Side-chain swaps in a nanobody against IscA

The target is the Fe-S cluster assembly iron-binding protein IscA from Hamadaea, possibly a single domain of it: MLAVTERAADAIRALTDAPQIPDGSGLRISSGEGAGTLQLSLVAAPADGDQILSSGDALLFLDSDATLLLDEKMIDATMTDGGEIQFVLADQELDR

The starting nanobody, numbered sequentially along its chain: EVQLVESGGGLVQAGGSLRLSCVASGITIEDDQMAWYRQPPGNERDWVATITEKIRLFADSVKGRFTVSRDNAKNTLYLQMNSLEPEDTATYYCWDDDYGIWGQGTLVTVSS

Folding the sequences together gives this model.
Amino acid sequence: MLAVTERAADAIRALTDAPQIPDGSGLRISSGEGAGTLQLSLVAAPADGDQILSSGDALLFLDSDATLLLDEKMIDATMTDGGEIQFVLADQELDR
Amino acid sequence: EVQLVESGGGLVQAGGSLRLSCVASGITIEDDQMAWYRQPPGNERDWVATITEKIRLFADSVKGRFTVSRDNAKNTLYLQMNSLEPEDTATYYCWDDDYGIWGQGTLVTVSS
Repeated sequence: MLAVTERAADAIRALTDAPQIPDGSGLRISSGEGAGTLQLSLVAAPADGDQILSSGDALLFLDSDATLLLDEKMIDATMTDGGEIQFVLADQELDR
Repeated sequence: EVQLVESGGGLVQAGGSLRLSCVASGITIEDDQMAWYRQPPGNERDWVATITEKIRLFADSVKGRFTVSRDNAKNTLYLQMNSLEPEDTATYYCWDDDYGIWGQGTLVTVSS
């Protein structure tokens, strides 16, 4: 199962806390056009069959392909010197 | 016709910086999901970074060193690579997921 760090959850909340974004919106991760690629989008609700992950008020939605590809992965986030939020995808490995 | 053309590759010393460009023609890349991949010599193509309208996602190996951006007026995707290491040596490819097309690649060589 995809692990979501506190920083990633905070970043997702920041993305979904814009004035024109509906409550209940989340980050959706789904299969992309290329084999083994993923698509990322902000959506107002999960699609049928999505795995729903929550960390506080942050919501993530994974389709069946993304659920498989992101098993044992972790999504984290950092902020650049320019204030841009960047997500990072790494192996959950270990540890803790 | 539709194509993506990368440029900006070259030889750079470790610790240096390069900015790669991917110019699209025949399509509009505004708000498309796009990505950078790289293929080290003799190895498989590895994912590096993805950009959407709102999101930038990076492989752990490049976090904090690479940034990705896009200039919609120039129909161009960029990869800014800082603090380059010899392990970053690869041919870098631009990918547009919305159209399912690859660029031809630009070679980056990082020397110690």

Every structure and binding outcome here is a computational prediction, not a measurement.

1. What do Thr52→Leu and Leu57→Val do to the starting design? In the binder's CDR2, Thr52 grazes target Leu40, while Leu57 rests against target Leu40, Phe87 and Val88. Result: The pair is strongly disfavored by the calculation, and the start remains the working design. No reliable complex emerges, so neither swap can be singled out.

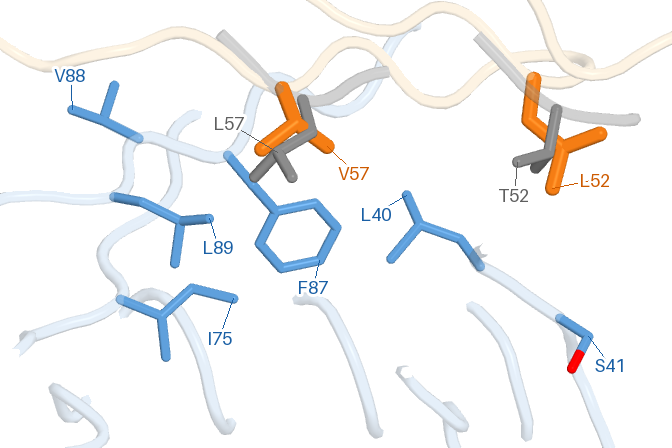
Leu57→Val and Thr52→Leu near target Leu40, Phe87 and Val88, with old side chains gray, new ones orange and target residues blue. Here and below, any dashes link polar atoms that lie close in one sampled model; a bond that most other predictions lack is treated as absent in the text.

2. How do Lys54→Leu, Phe58→Tyr and Tyr99→Asn fare? In CDR2, Lys54 brushes target Leu15 and Leu42, and Phe58 touches target Gln86 while hydrogen-bonding, backbone to backbone, with Phe87 and Leu89. CDR3's Tyr99 has no lasting contact. Result: The variant is expected to be a weaker binder and is dropped. Leu54 settles against target Leu15, Tyr58 keeps the old contacts and Asn99 stays uninvolved, which leaves the decline unexplained.

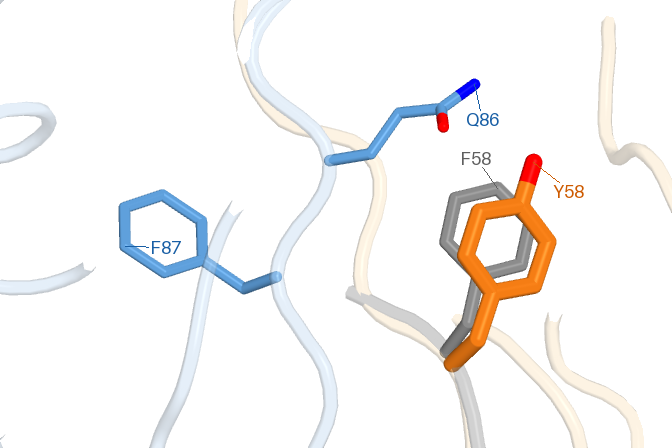
Phe58→Tyr beside target Gln86 and Phe87.

3. What follows from Gln33→Tyr, Thr50→Met and Phe58→Val? CDR1's Gln33 touches target Gln39 and hydrogen-bonds to the backbone of Leu38 and Leu40. CDR2's Thr50 skims target Leu40, and Phe58 pairs with the target strand at Phe87 and Leu89. Result: The set is predicted to be highly deleterious and is discarded. The binder finds no dependable placement. Bulky tyrosine may disrupt glutamine's hydrogen bonds, but either other swap could be responsible.

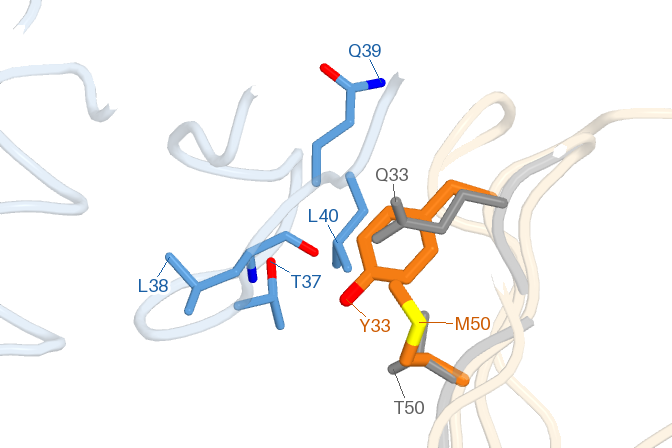
Gln33→Tyr and Thr50→Met, overlaid on the earlier pose, near target Leu38, Gln39 and Leu40.

4. Do Leu57→Met, Ala59→Pro and Asp97→Asn help? Leu57 meets target Leu40, Phe87 and Val88, and nearby Ala59 lightly touches target Val88 and Leu89. CDR3's Asp97 lies against target Gly32 and Glu33, hydrogen-bonding to the latter's backbone. Result: The calculation strongly favors this variant, which becomes the working design. Met57 trades target Val88 for Leu89, Pro59 stays peripheral, and Asn97 keeps the backbone bond and adds one to target Gln39. Binder Lys54 gains a backbone bond to target Ile85, though binder Gln33 loses its bond to Leu38. Removing a negative charge beside target Glu33 plausibly helps, as might flexible methionine or rigid proline, but the credit cannot be divided.

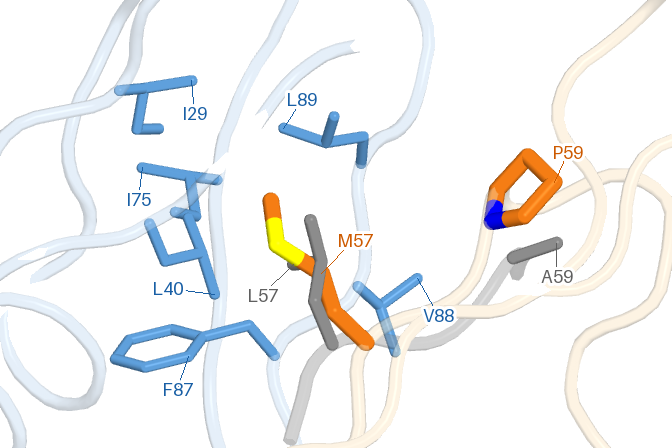
Leu57→Met and Ala59→Pro near target Leu40, Phe87, Val88 and Leu89.

5. What about Thr52→Asn with Pro59→Val? Thr52 sits at the fringe of target Leu40, and Pro59 at that of target Val88 and Leu89. Result: A weaker binder is expected, so neither swap is kept. Both new residues remain marginal. Binder Gln33 regains its bond to target Leu38 but loses its packing against Leu40, while binder Met57 and Asp60 reach target Ile75 and Val88, respectively. These mixed shifts offer no clear cause.

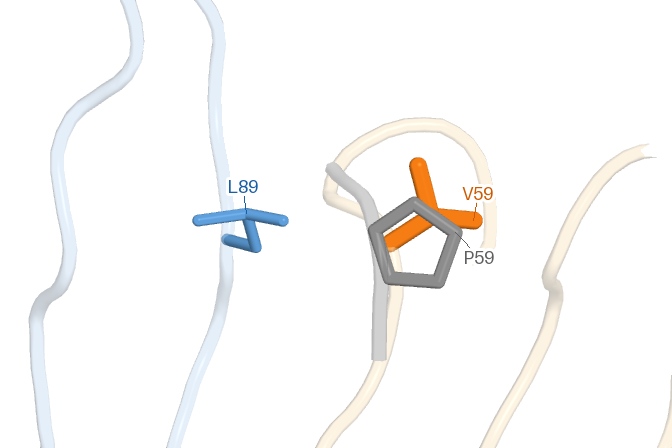
Pro59→Val beside target Leu89.

6. How does the working design respond to Gln33→Glu and Thr52→Leu? Gln33 lies against target Gln39 and Leu40 and bonds to the Leu40 backbone, whereas Thr52 hardly reaches Leu40. Result: The pair is predicted to be beneficial and is carried forward. Binder Glu33 preserves the glutamine's contacts, and Leu52 now presses against target Leu40, which binder Ile55 releases. Better hydrophobic cover is a plausible reason, although Leu52 also appears in trial 1, so its value may depend on its neighbors.

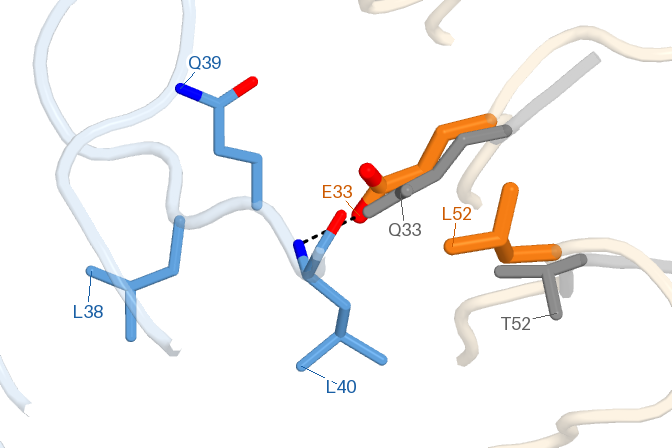
Gln33→Glu and Thr52→Leu near target Leu38, Gln39 and Leu40.

7. Do Ile29→Val and Lys54→Arg matter? The binder's Ile29, in CDR1, makes no persistent contact. Lys54 leans on target Leu15 and shares a backbone bond with Ile85. Result: The swaps are predicted to be neutral and are not adopted. Val29 stays uninvolved. Arg54 keeps the Ile85 bond and exchanges the Leu15 contact for a hydrogen bond to the backbone of target Ala14, apparently an even trade.

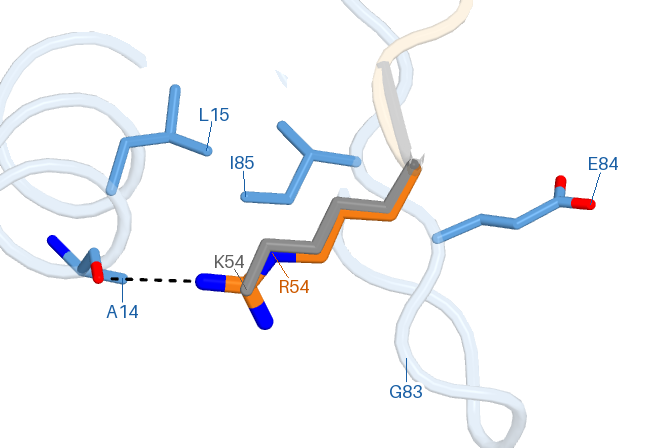
Lys54→Arg near target Ala14, Leu15 and Ile85.

8. What happens when Leu52→Pro accompanies Lys54→Arg? Leu52 covers target Leu40, and Lys54 contacts target Leu15 and Ile85. Result: This combination is heavily disfavored by the calculation and is set aside. No trustworthy binding mode appears. Since trial 7 tolerates Arg54, proline is the likelier cause: it shortens the side chain, removes a backbone hydrogen-bond donor and may distort CDR2.

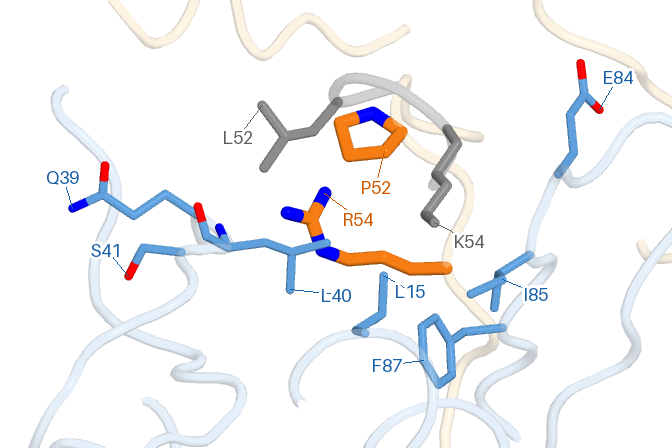
Lys54→Arg and Leu52→Pro, overlaid on the earlier pose, near target Leu15, Leu40 and Ile85.

9. What is the effect of Met57→Val, Phe58→Tyr and Pro59→Glu? Met57 spans target Leu40, Phe87 and Leu89, Phe58 bonds to the backbone of the last two, and Pro59 skims target Val88 and Leu89. Result: The predicted effect is neutral, and the working design stands. Val57 loses Leu40 but holds Phe87 and Leu89, Tyr58 keeps the backbone bonds, and Glu59 just brushes Leu89. Strand pairing uses main-chain atoms, which may explain the tolerance. Leu52 and Val57 coexist here, so trial 1's outcome seems to depend on its background.

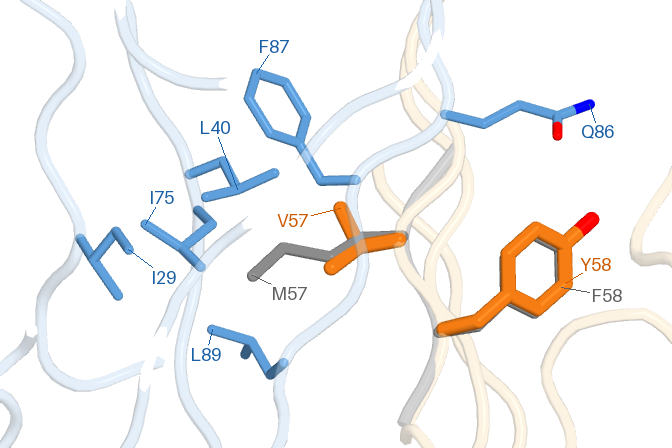
Met57→Val and Phe58→Tyr near target Leu40, Phe87 and Leu89.

10. How do Arg56→Lys, Pro59→Asp and Gly100→Glu compare? CDR2's Arg56 forms a salt bridge with target Glu84, touches Gln86 and pairs by backbone with Ile85 and Phe87. Pro59 grazes target Val88 and Leu89, and CDR3's Gly100 grazes target Glu33. Result: The calculation disfavors the trio, which is left behind. Lys56 retains the bridge and pairing but loses Gln86, Asp59 stays marginal, and Glu100 lands against target Glu33. Repulsion between those glutamates may contribute, despite new contacts from binder Tyr37 to target Leu38 and binder Asp60 to target Val88.

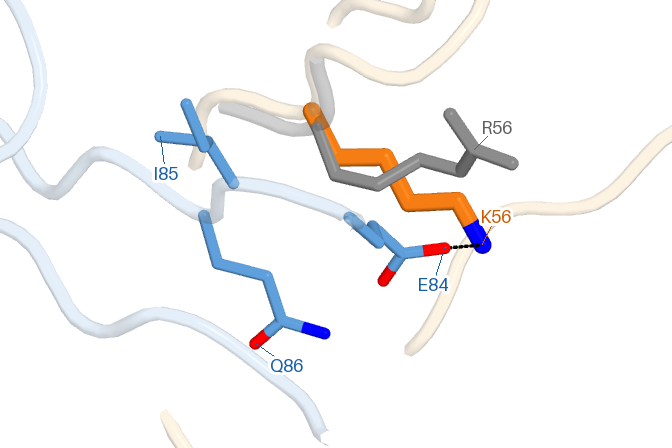
Arg56→Lys beside target Glu84, Ile85 and Gln86.

11. What comes of Thr50→Val, Ile55→Gly and Gly100→Ser? Thr50 and Gly100 only brush target Leu40 and Glu33, respectively, while CDR2's Ile55 nestles against target Leu15 and Phe87. Result: The variant is expected to be a much weaker binder and is not retained. Its position on the target is unresolved. Glycine would strip away a hydrophobic contact and loosen the loop, making it a reasonable, though unproven, suspect.

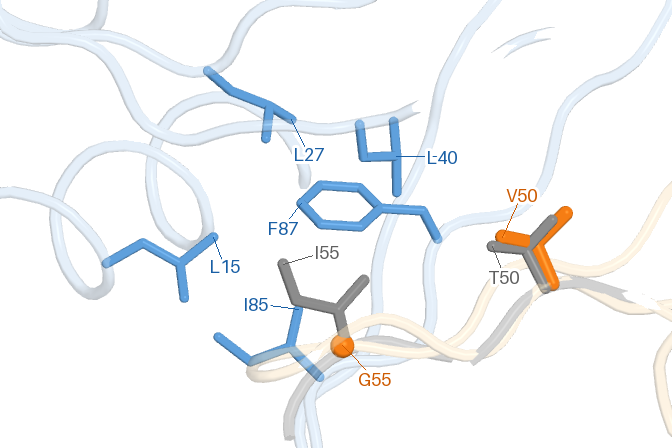
Ile55→Gly and Thr50→Val, overlaid on the earlier pose, near target Leu15, Leu40 and Phe87.

12. What do Ile55→Ala and Arg56→Gln change? Ile55 sits against target Leu15 and Phe87, and Arg56 pairs its charge with target Glu84. Result: These swaps are predicted to be severely deleterious, leaving the working design as it is. There is no credible complex to inspect. Alanine offers little hydrophobic surface and glutamine cannot form a salt bridge, so either loss could be responsible.

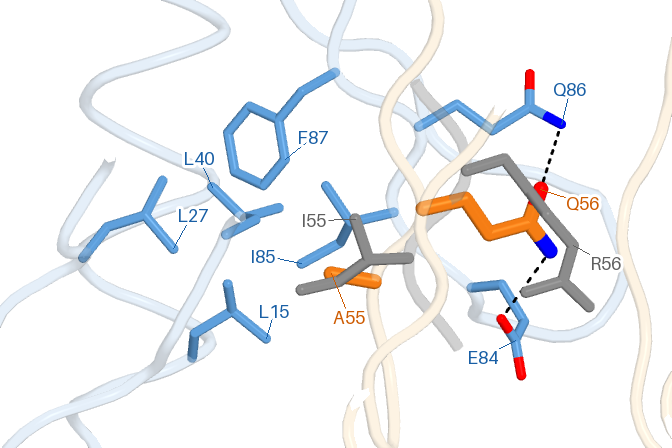
Arg56→Gln and Ile55→Ala near target Leu15, Glu84 and Phe87.

13. How do Ile55→Tyr, Phe58→Tyr and Trp95→Tyr perform? Ile55 contacts target Leu15 and Phe87, Phe58 pairs with the target strand, and CDR3's Trp95 lies along target Glu33, Gly34 and Thr37. Result: The calculation strongly disfavors them, and none is kept. The docking is too uncertain to read. Trial 9 tolerates Tyr58, so suspicion falls on the others: tyrosine may be too large or polar at 55, or cover less of the target loop at 95.

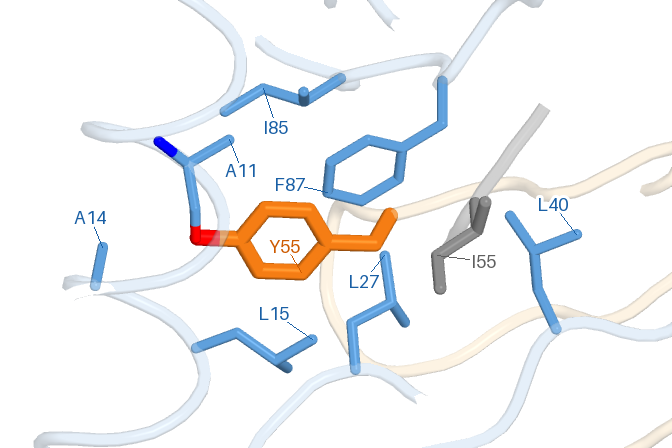
Ile55→Tyr near target Leu15, Leu27, Leu40 and Phe87.

14. What about Pro59→Arg with Asn97→Ile? Pro59 skirts target Val88 and Leu89, while Asn97 hydrogen-bonds to target Gln39 and the backbone of target Glu33. Result: The pair is predicted to be deleterious and is dropped. Arg59 stays peripheral, and Ile97 merely rests against Gln39. Binder Trp95 loses target Gly34, and binder Trp102 loses target Thr37. Isoleucine's side chain cannot hydrogen-bond, which probably loosens this end of the interface.

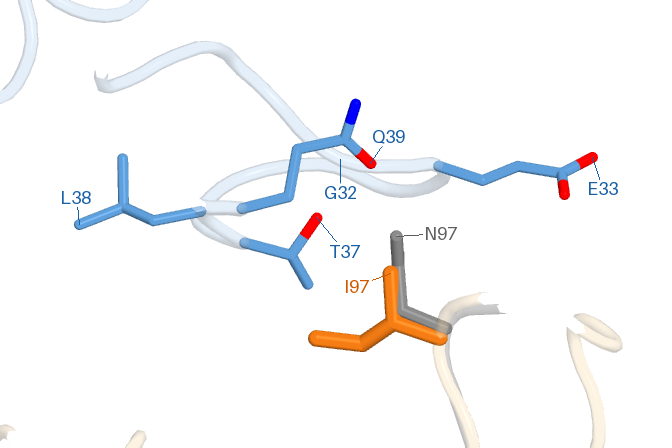
Asn97→Ile near target Glu33, Thr37 and Gln39.

15. Where do Glu33→Arg, Arg56→Tyr and Asn97→Asp lead? Binder Glu33 contacts target Gln39 and Leu40, Arg56 bridges to target Glu84, and Asn97 bonds to target Glu33 and Gln39. Result: A far weaker binder is expected, and the working design is unchanged. No convincing pose is found. The swaps remove a salt bridge, return a negative charge beside target Glu33 and reverse the charge at binder position 33, any of which may matter.

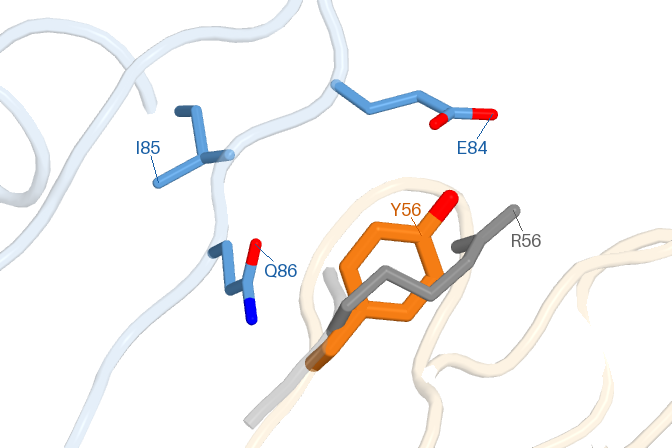
Arg56→Tyr beside target Glu84, Ile85 and Gln86.

16. What results from Asp32→Asn, Thr50→Ile and Lys54→Arg? CDR1's Asp32 has no regular partner, Thr50 skims target Leu40, and Lys54 contacts target Leu15 and Ile85. Result: This variant is expected to be a stronger binder and becomes the working design. Asn32 stays uninvolved, Ile50 fits against target Leu38 and Leu40, and Arg54 adds a bond to the backbone of target Ala14 while keeping Leu15 and Ile85. Binder framework residues Tyr37 and Trp47 also engage target Leu38. Given the neutral trial 7, Ile50's hydrophobic packing is an attractive explanation, though no variant isolates it.

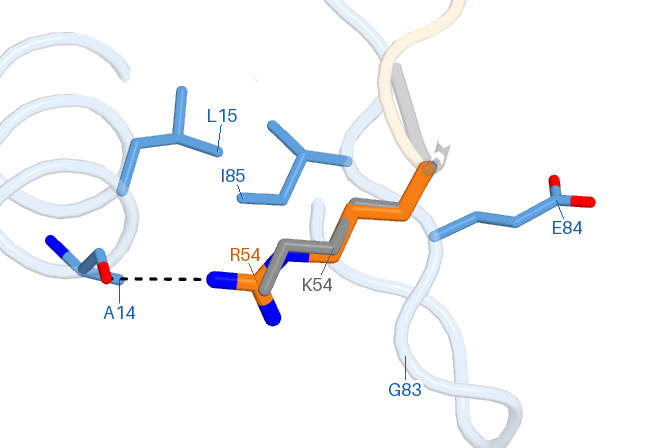
Lys54→Arg near target Ala14, Leu15 and Ile85.

17. How do Ile50→Val, Leu52→Gln and Arg54→Phe fare? Ile50 covers target Leu38 and Leu40, Leu52 also meets Leu40, and Arg54 engages target Ala14, Leu15 and Ile85. Result: The set is sharply disfavored by the calculation and is discarded. Val50 only grazes Leu40, Gln52 replaces packing with a bond to the Leu40 backbone, and Phe54 retains just the Ile85 backbone bond. Uncovering the target's leucines and losing the Ala14 bond probably outweigh the new polar contact.

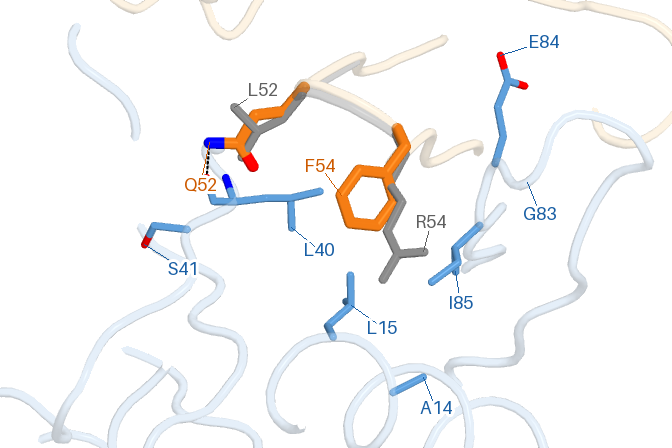
Arg54→Phe and Leu52→Gln near target Ala14, Leu15, Leu40 and Ile85.

18. What do Leu52→Pro, Phe58→Ile and Gly100→Asn do? Leu52 rests on target Leu40, Phe58 pairs with target Phe87 and Leu89, and Gly100 brushes target Glu33. Result: Together they are predicted to be very deleterious, and none is adopted. The complex cannot be modelled with confidence. Pro52 recalls trial 8, and a beta-branched residue at 58 recalls trial 3, so either may be at fault.

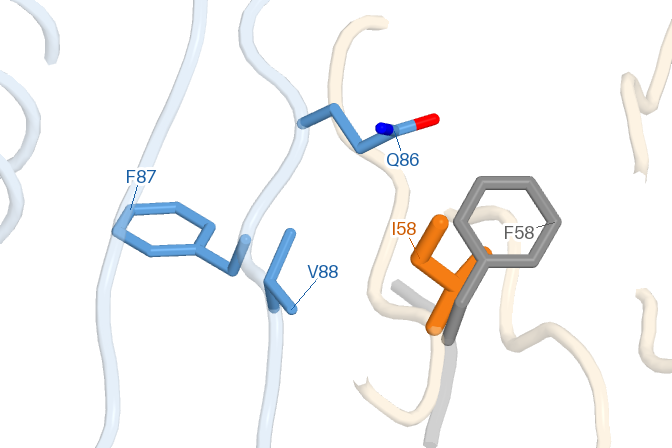
Phe58→Ile beside target Gln86, Phe87 and Val88.

19. What is the effect of Glu33→Arg with Phe58→Trp? Binder Glu33 touches target Gln39 and Leu40 and bonds to the Leu40 backbone, while Phe58 pairs with target Phe87 and Leu89. Result: The calculation disfavors the pair, so the working design stays. Arg33 bonds to Gln39 but gives up Leu40. Trp58 keeps the pairing and touches target Gln86, which binder Arg56 loses. The missing Leu40 bond is a likely cost, and tryptophan may also crowd its neighbor.

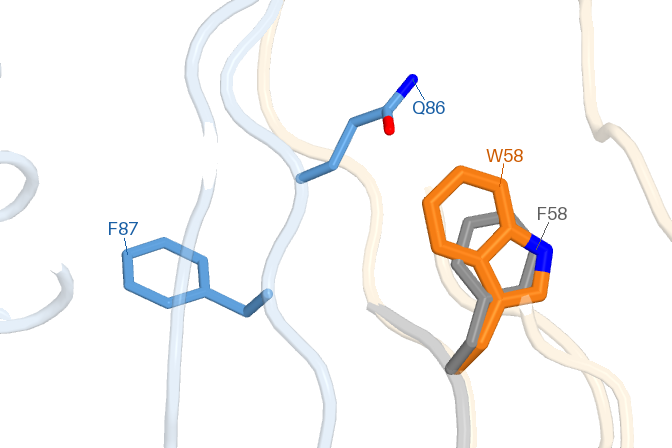
Phe58→Trp beside target Gln86 and Phe87.

The best design overall comes from trial 16 and is expected to be a much stronger binder than the start. It carries Asp32→Asn, Gln33→Glu, Thr50→Ile, Thr52→Leu, Lys54→Arg, Leu57→Met, Ala59→Pro and Asp97→Asn, and its interface is predicted with confidence.

Its sequence: EVQLVESGGGLVQAGGSLRLSCVASGITIEDNEMAWYRQPPGNERDWVAIILERIRMFPDSVKGRFTVSRDNAKNTLYLQMNSLEPEDTATYYCWDNDYGIWGQGTLVTVSS

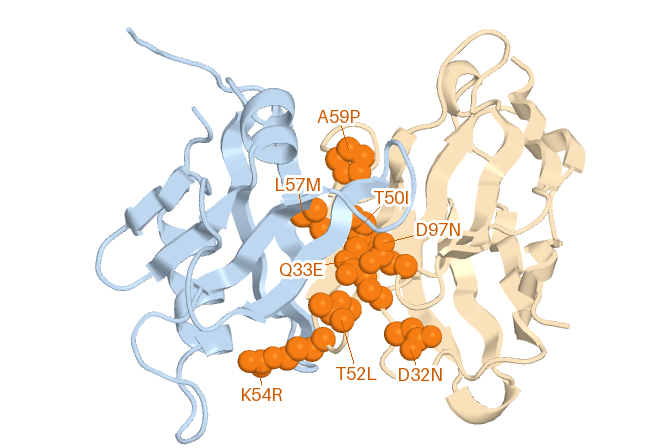
The whole final complex, with the target pale blue, the binder pale orange and side chains that differ from the start as orange spheres.

The predictions favor a binder whose CDR2 pairs, backbone to backbone, with the target strand from Ile85 to Leu89. Around that pairing they favor hydrophobic side chains: Ile50 and Leu52 over target Leu40, Ile55 against target Leu15 and Phe87, Met57 against target Phe87 and Leu89, and framework Trp47 against target Leu38 and Leu89. Binder position 58 appears to suit phenylalanine or tyrosine, while 59 makes little contact.

The favored polar partners are Arg56 for target Glu84, arginine or lysine at 54 beside the target helix, glutamate or glutamine at 33 for the target's Leu40 backbone, and uncharged Asn97 for target Glu33 and Gln39, with Trp95 lying along the target loop.

Since swaps come in groups, the cautions are inferences. The predictions argue against proline or polar residues at binder position 52, tiny residues or tyrosine at 55, beta-branched residues at 58, arginine at 33, losing the positive charge at 56 or the hydrogen bonds at 97, and placing acidic side chains next to target Glu33.